# Nanobody designs against a Croceimicrobium antibiotic biosynthesis monooxygenase

Target sequence: MITHWKGDPPTAPYYAVIFISQKSEQLDGYAEADAEMMSEAQKQEGYLGYSSSGEPKQGIFISYWKDQESIQKWRAHSGHIQAKQNGKQSWYNYYHSIIAKVERSVIHGEWLEGIQ

Starting nanobody, numbered sequentially: QVQLVETGGGLVQAGGSLRLSCAASGNTSSIDDMGWFRQAPGKQRELVAAITIGGVTNYADSVKGRFTISRDNTKGSVYLQMNSLKPEDTAVYYCAAWNFLSLSVGIFYWGRGTQVTVSS

Co-folded model of the target and the binder:
């Protein structure tokens, strides 16, 4: 399953924070850092879920948020988490970060795959 | 690609004030969020205050009401006004800057730090 909602799929409008990346060859500590960030984000008020595709070294990751205030609170909070993980200067050769408002969302069909 | 330089540290009496400044240089257009961290001897580095590019702040409970973070996005500068200083605030204070990459860890830049010593 590419998309993982925290609860039921949200009704628009809501926000998507999109991260497109290619990882470098130096990924020591990345998996642990990624897991801690995901765990903390899921606890945040206004976090709605995520979508991810294109692993392991390049792809698109999208987090979904109720409103811009929730995004800003996450940003301000996450700095202390990120500081603990700062052992290498760069895990990314390329990244593109986008904050977008979702005006309309339609889901059709069932995603058929194994356990997420 | 980003360098951070802190100024404004020093020795101050308890109850006094200091203002820390941090200037960013290099590719500063890629910086999203900034903050101040501190590390006392024998302790882990801790967040003091963070400020997003949109001006939203987060403070450690120990400094709330006494410290104020602000930023000038056009200069790439961040400031920490520290009032009602206590001996417990004695630490090396580090400026930090980072990207916002959704739920992924961003590129994190550190300054060299500036010493703040609060004597009774």
């Amino acid at each position: 399953m590419i998309t993982h909602w925290k609860g039921d799929p949200p009704t628009a409008p809501y926000y998507a924070v999109i991260f497109i990346s290619q990882k470098s060859e130096q990924l020591d500590g990345y998996a642990e850092a990624d897991a801690e960030m995901m765990s903390e984000a899921q606890k945040q008020e206004g976090y709605l879920g995520y979508s991810s595709s294109g692993e392991p070294k390049q792809g698109i990751f999208i987090s979904y948020w109720k409103d811009q205030e929730s995004i800003q609170k996450w940003r301000a909070h996450s700095g202390h988490i990120q500081a603990k993980q700062n052992g290498k200067q760069s895990w990314y050769n390329y990244y593109h970060s986008i904050i977008a408002k979702v005006e309309r969302s339609v889901i059709h069909g069932e995603w058929l795959e194994g356990i997420q | 690609q980003v360098q951070l330089v802190e100024t404004g540290g020093g020795l101050v009496q308890a109850g006094g004030s200091l203002r820390l400044s941090c200037a960013a240089s290099g590719n500063t257009s890629s910086i999203d969020d900034m903050g101040w961290f501190r590390q006392a001897p024998g302790k882990q580095r801790e967040l003091v205050a963070a400020i997003t590019i949109g001006g939203v702040t987060n403070y450690a409970d120990s400094v709330k009401g006494r410290f104020t973070i602000s930023r000038d996005n056009t200069k790439g500068s961040v400031y920490l006004q520290m009032n009602s200083l206590k001996p417990e605030d004695t630490a090396v204070y580090y400026c930090a800057a980072w990207n916002f990459l959704s739920l992924s860890v961003g590129i994190f830049y550190w300054g060299r730090g500036t010493q703040v010593t609060v004597s009774s």

All structures and all gains or losses in binding were computed, and none was checked by experiment.

## A50S, I53F, S102D and S104T

The first mutant changed A to S at position 50, I to F at 53, S to D at 102 and S to T at 104. A50 and I53 in CDR2 grazed target A76 and R75, respectively. In CDR3, S102 hydrogen-bonded to target V17, S63 and W74, while S104 rested against target F19.

The combination was predicted to be harmful, and the starting design remained the parent. No reliable pose emerged, though burying a charge at the enclosed position 102 may have been costly.

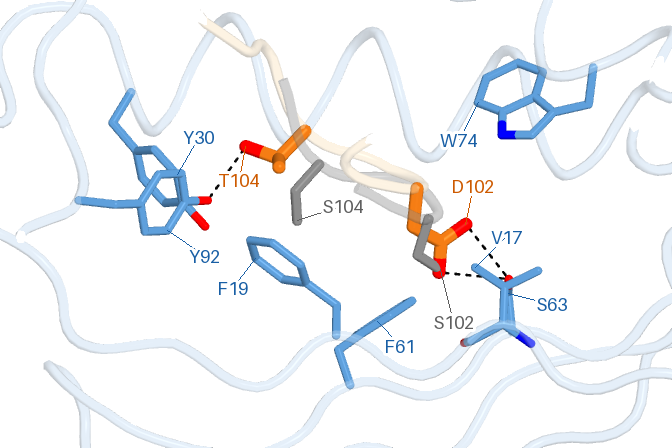
Binder replacements S102D and S104T near target V17, F19, S63 and W74, with old side chains gray, new ones orange and target residues blue. These views use one predicted model apiece and draw its polar contacts as dashes; the text goes by what most predictions agree on, which may be fewer bonds.

## W98F and S104G

Two CDR3 side chains shrank: W to F at position 98, which lay against target G79, and S to G at 104, beside target F19.

This pair was predicted to be severely damaging. The mutant could not be placed with confidence, so the cause stayed unclear.

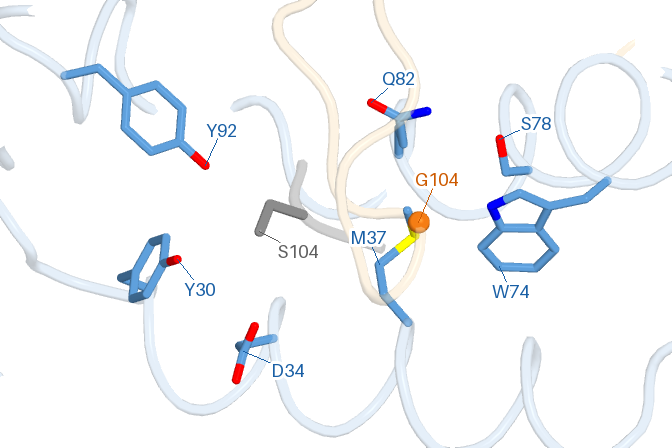
Binder S104G near target Y30, D34 and Q82, with the mutant superimposed on the parent's pose.

## D32W and I107F

The replacements were D to W at position 32 in CDR1 and I to F at 107 in CDR3. D32 had brushed target R75, and I107 had leaned on target Y95.

By the score, the mutant was inferior. W32 found no lasting partner, while F107 reached target K88 and Q89 as well as Y95. Binder F100 lost target I99, and S102 lost its bonds to V17 and W74, suggesting that CDR3 had shifted.

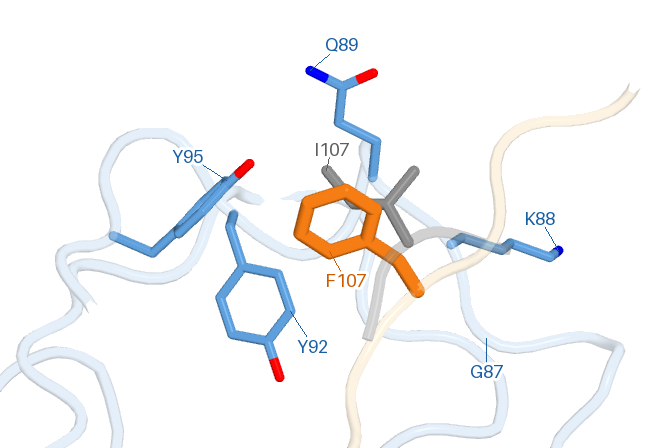
Binder I107F beside target K88, Q89 and Y95.

## A50V and T52V

CDR2 received A to V at position 50 and T to V at 52. A50 had only skimmed target A76, whereas T52 had touched target Q72, R75 and A76 and hydrogen-bonded to Q72.

The pair was predicted to be helpful and became the parent. V50 sat firmly against A76, and V52 kept threonine's neighbors without the hydrogen bond. Compact nonpolar groups probably suited this helix face, though the two effects were not separated.

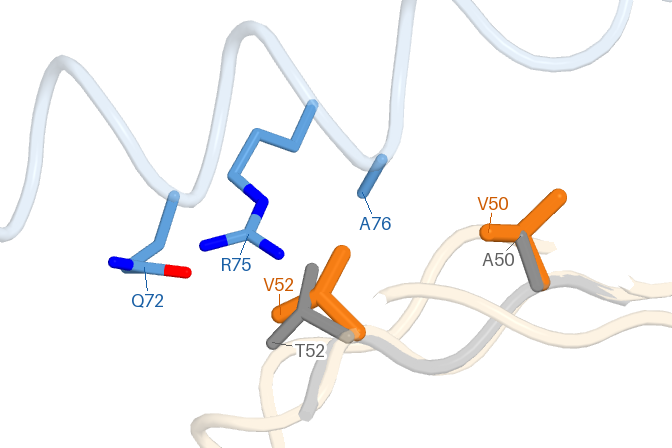
Binder A50V and T52V against target Q72, R75 and A76.

## V105F

This mutant carried V to F at position 105 in CDR3. The valine had contacted target Q82, Q85 and W91, and its backbone had bonded to Y92.

The replacement was predicted to be damaging. The ring gained target A33 and M37 but gave up Q82 and the Y92 bond. Binder L101, S102 and L103 also lost contacts, so the loop in this form may have lacked room for it.

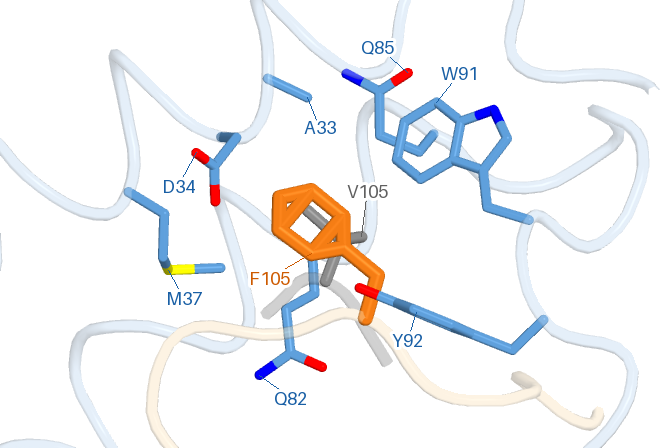
Binder V105F among target A33, M37, Q85 and W91.

## V52W and Y109L

Next came V to W at position 52, against target Q72, R75 and A76, and Y to L at 109, a CDR3 site with no consistent target partner.

The mutant was far inferior by the score and had no dependable pose. Tryptophan was plausibly too large where threonine and valine had fitted, although a role for Y109 in supporting the loop could not be excluded.

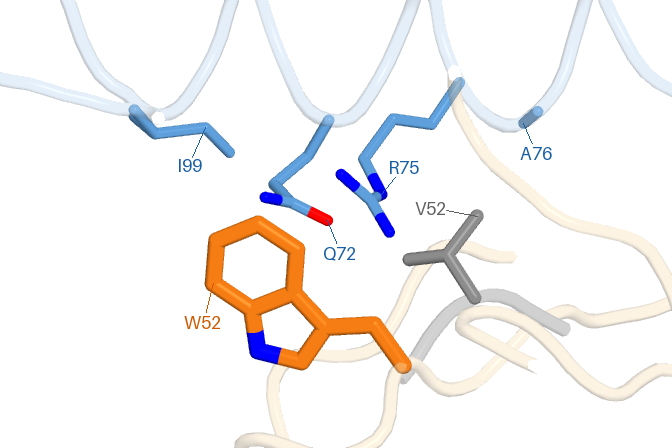
Binder V52W near target Q72, R75 and A76.

## L101E and Y109F

In CDR3, L to E at position 101 accompanied Y to F at 109. L101 had nestled among target F19, Y92 and Y95, while Y109 had stayed clear of the interface.

Together they were predicted to be very harmful. E101 retained only F19, and F109 grazed target Q89. Neighboring contacts rearranged, with binder L103 trading target W74 for Y50. A carboxylate was probably a poor match for the aromatic patch.

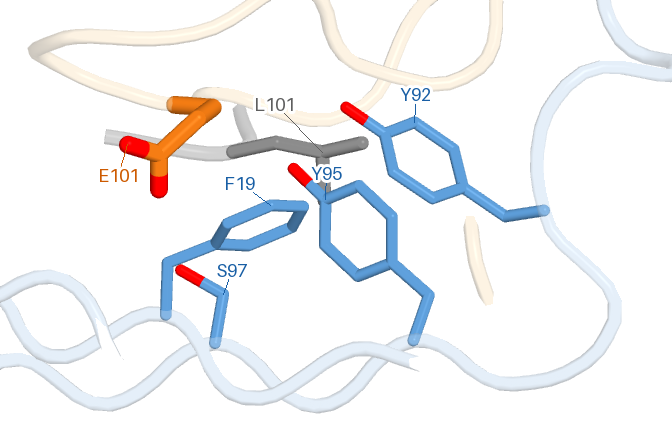
Binder L101E near target F19, Y92 and Y95.

## T57M, F100Y, L103W and S104M

This mutant combined T to M at position 57, F to Y at 100, L to W at 103 and S to M at 104. T57 in CDR2 had brushed target A76, and S104 had touched F19. F100 had lain among target V17, I71, W74, R75 and I99, and L103 among M38, A41, F61, S63 and W74.

The set was predicted to be highly damaging, and its pose was uncertain. Enlarging two well-enclosed residues may have overfilled their pockets.

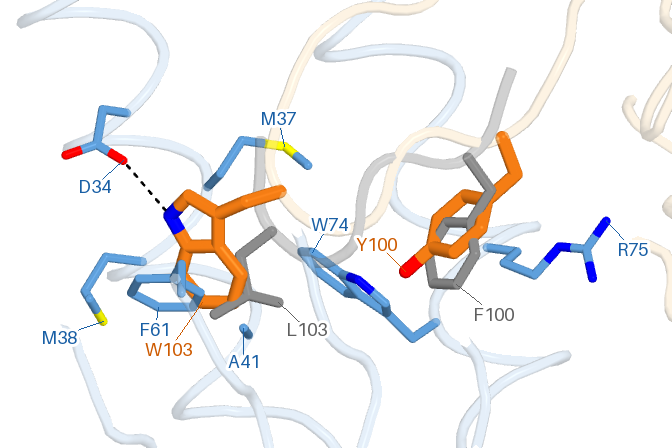
Binder F100Y and L103W near target M38, A41, F61, W74 and R75.

## S102T and Y109V

The replacements were S to T at position 102 and Y to V at 109. S102 had bonded to target V17, S63 and W74; Y109 had no regular partner.

The score placed this mutant below the parent as inferior. T102 lost the V17 hydrogen bond, V109 stayed away from the target, and binder G106 lost its bond to target Q82. The added methyl may have crowded a tight site.

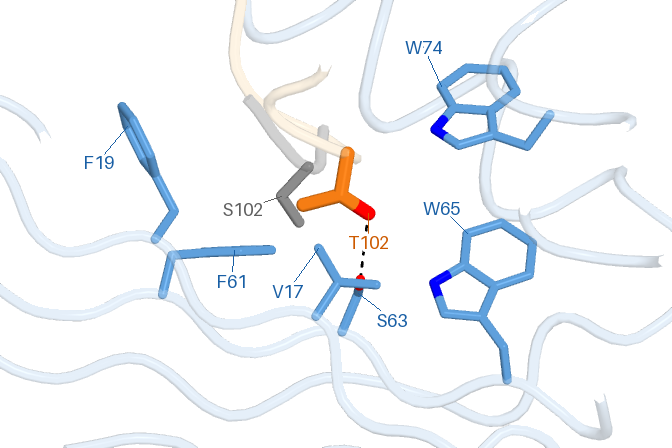
Binder S102T among target V17, S63 and W74.

## S102G

The single replacement S to G at position 102 removed the hydroxyl that had bonded to target S63 and the V17 backbone.

It was predicted to be strongly advantageous and was carried forward. Only the backbone bond to target W74 remained, so added contacts did not explain the gain. Glycine may have relieved crowding or backbone strain, which would also fit the poorer mutants containing aspartate or threonine here.

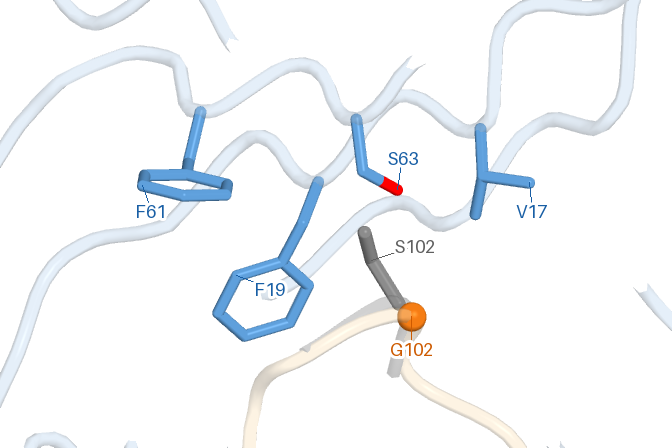
Binder S102G near target V17, F19, F61 and S63.

## D33T, V50S, G106F and F108N

This mutant introduced D to T at position 33, V to S at 50, G to F at 106 and F to N at 108. D33 in CDR1 had formed a salt bridge with target R75, and V50 had covered A76. In CDR3, the G106 backbone had bonded to target Q82, and F108 had rested on Q82 and A83.

The outcome was predicted to be very harmful. T33 lost R75, S50 bonded to the A76 backbone, F106 met target Y92, and N108 bonded to Q89. These and other new contacts apparently could not offset the lost charge pair and nonpolar cover.

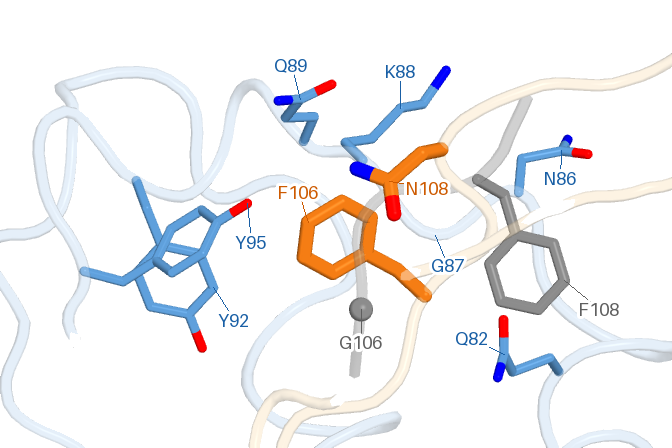
Binder G106F and F108N near target Q82, Q89 and Y92.

## N99Y, L101A, S104Q and G106A

CDR3 received N to Y at position 99, L to A at 101, S to Q at 104 and G to A at 106. N99 and G106 had hydrogen-bonded to target Y95 and Q82, respectively. L101 had contacted target F19, Y92 and Y95, and S104 only F19.

This mutant was markedly inferior by the score. Y99 lay against F19 and Y95, Q104 reached target F61 and bonded to Y30, and A106 kept its bond. However, A101 held only F19, and binder I107 lost Y95. Reduced coverage of the target tyrosines may have outweighed the gains.

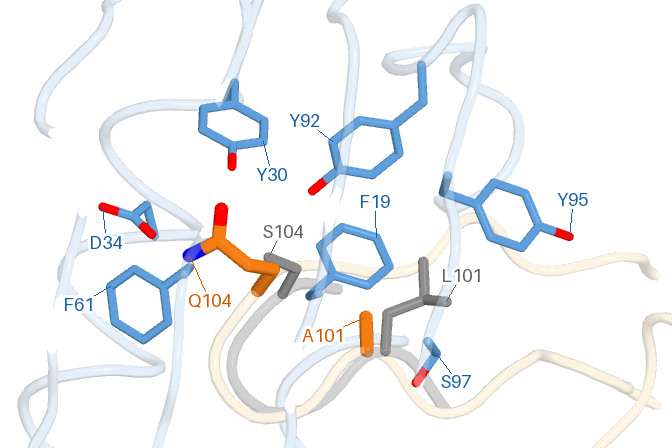
Binder L101A and S104Q near target F19, Y30, F61, Y92 and Y95.

## L101G

Here L to G at position 101 deleted the side chain lying among target F19, Y92 and Y95.

The replacement was predicted to be severely damaging. G101 only skimmed target V17, F19 and S97, and binder L103 lost target W74. Leucine had probably filled space that nothing else in this parent could adequately occupy.

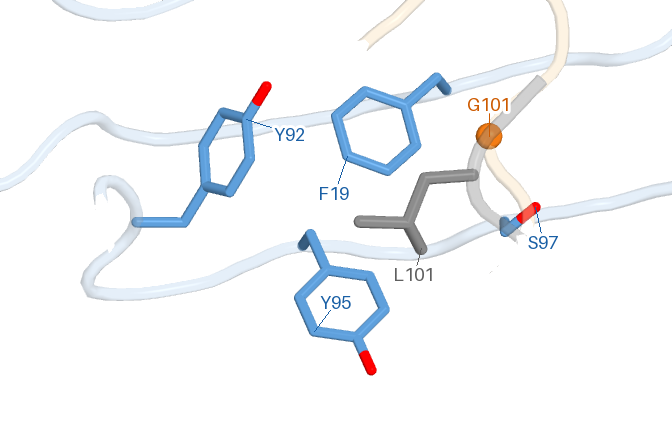
Binder L101G near target F19, Y92, Y95 and S97.

## V105F and F108I

This mutant paired V to F at position 105 with F to I at 108. V105 had touched target M37, Q82, Q85 and W91 and bonded to Y92; F108 had covered Q82 and A83.

The pair was predicted to be harmful. F105 added target A33 and I81 but lost the Y92 bond, and I108 lost A83. Binder L101 again lost Y92, and F100 lost its backbone bond to target S97, suggesting that the ring still disturbed the loop.

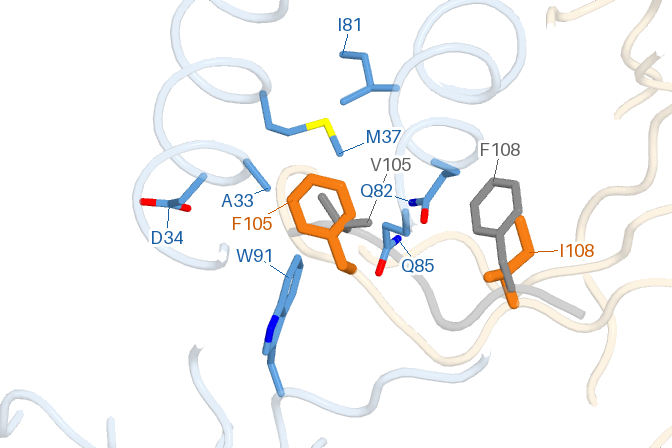
Binder V105F and F108I near target A33, M37, I81, Q82 and W91.

## N99G, L101G, S104R and V105F

The CDR3 replacements were N to G at position 99, L to G at 101, S to R at 104 and V to F at 105. N99 had bonded to target Y95, L101 had contacted F19, Y92 and Y95, and S104 had touched F19. V105 had sat by target M37, Q82, Q85, W91 and Y92.

The mutant was superior by the score and became the parent. R104 lay along target F19 and F61, bonded to Y30 and Q82, and formed a salt bridge with D34. F105 spread across target Y30, A33, D34, M37, Q85, W91 and Y92, while both glycines made only faint contact.

Since the replacements at 101 and 105 had each been unfavorable alone, context evidently mattered. The glycines may have freed the loop to seat the larger residues, which in turn made up for the leucine.

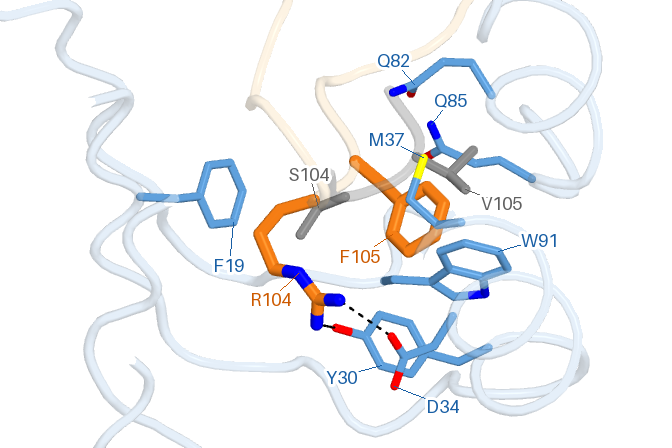
Binder S104R and V105F among target F19, Y30, D34, M37 and W91.

## G99K, L103I, R104S and F105V

This mutant changed G to K at position 99, L to I at 103, R to S at 104 and F to V at 105. G99 had grazed target Q82 and Y95, and L103 had filled the pocket around M37, M38, Y47 and W74. R104 had paired with target D34, and F105 had spanned the surface from Y30 to Y92.

The set was predicted to be highly damaging. K99 engaged Y95, but I103 lost M37 and Y47, S104 kept only F19, and V105 covered much less. With glycine still at 101, the loop probably had too little left to fill the site.

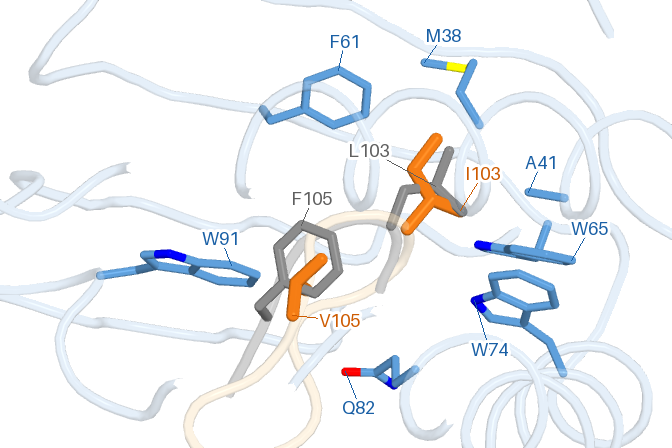
Binder L103I and F105V near target M38, F61, W74 and W91.

## The final design

The best design carried valine at 50 and 52, glycine at 99, 101 and 102, arginine at 104 and phenylalanine at 105. It was far superior to the start by the score, and its interface was modelled with confidence.

Final sequence: QVQLVETGGGLVQAGGSLRLSCAASGNTSSIDDMGWFRQAPGKQRELVAVIVIGGVTNYADSVKGRFTISRDNTKGSVYLQMNSLKPEDTAVYYCAAWGFGGLRFGIFYWGRGTQVTVSS

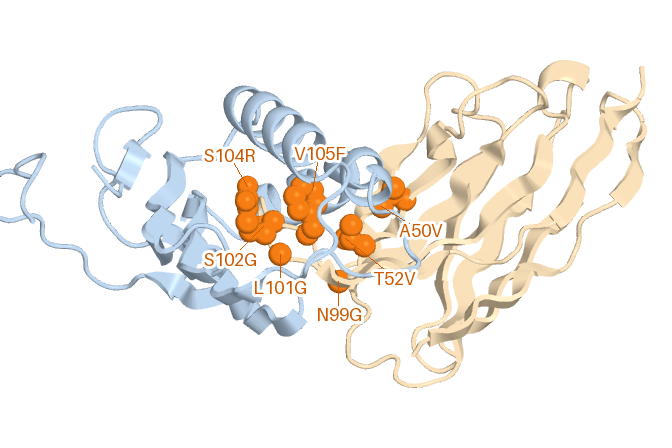
The final complex, with the target pale blue, the binder pale orange and side chains differing from the start as orange spheres.

## What the predictions favored

CDR3 carried most of the interface. The predictions favored phenylalanine at 100 and leucine at 103 in largely hydrophobic pockets on either side of target W74, with glycine at 102. They favored arginine at 104, reaching target D34, and phenylalanine at 105, by target M37 and W91, as a package with glycines at 99 and 101. Outside that package, leucine at 101 and valine at 105 were preferred.

Around this core, the favored design kept aspartates at 32 and 33 against target R75, small nonpolar residues at 50 and 52 over target A76, and aromatics at 98 and 108 along target G79, Q82 and A83.

The predictions argued against extra bulk at 52, 100, 102 or 103, acidic residues at 101 or 102, and polar replacements at 50 or 108, although these were all tried only alongside other replacements.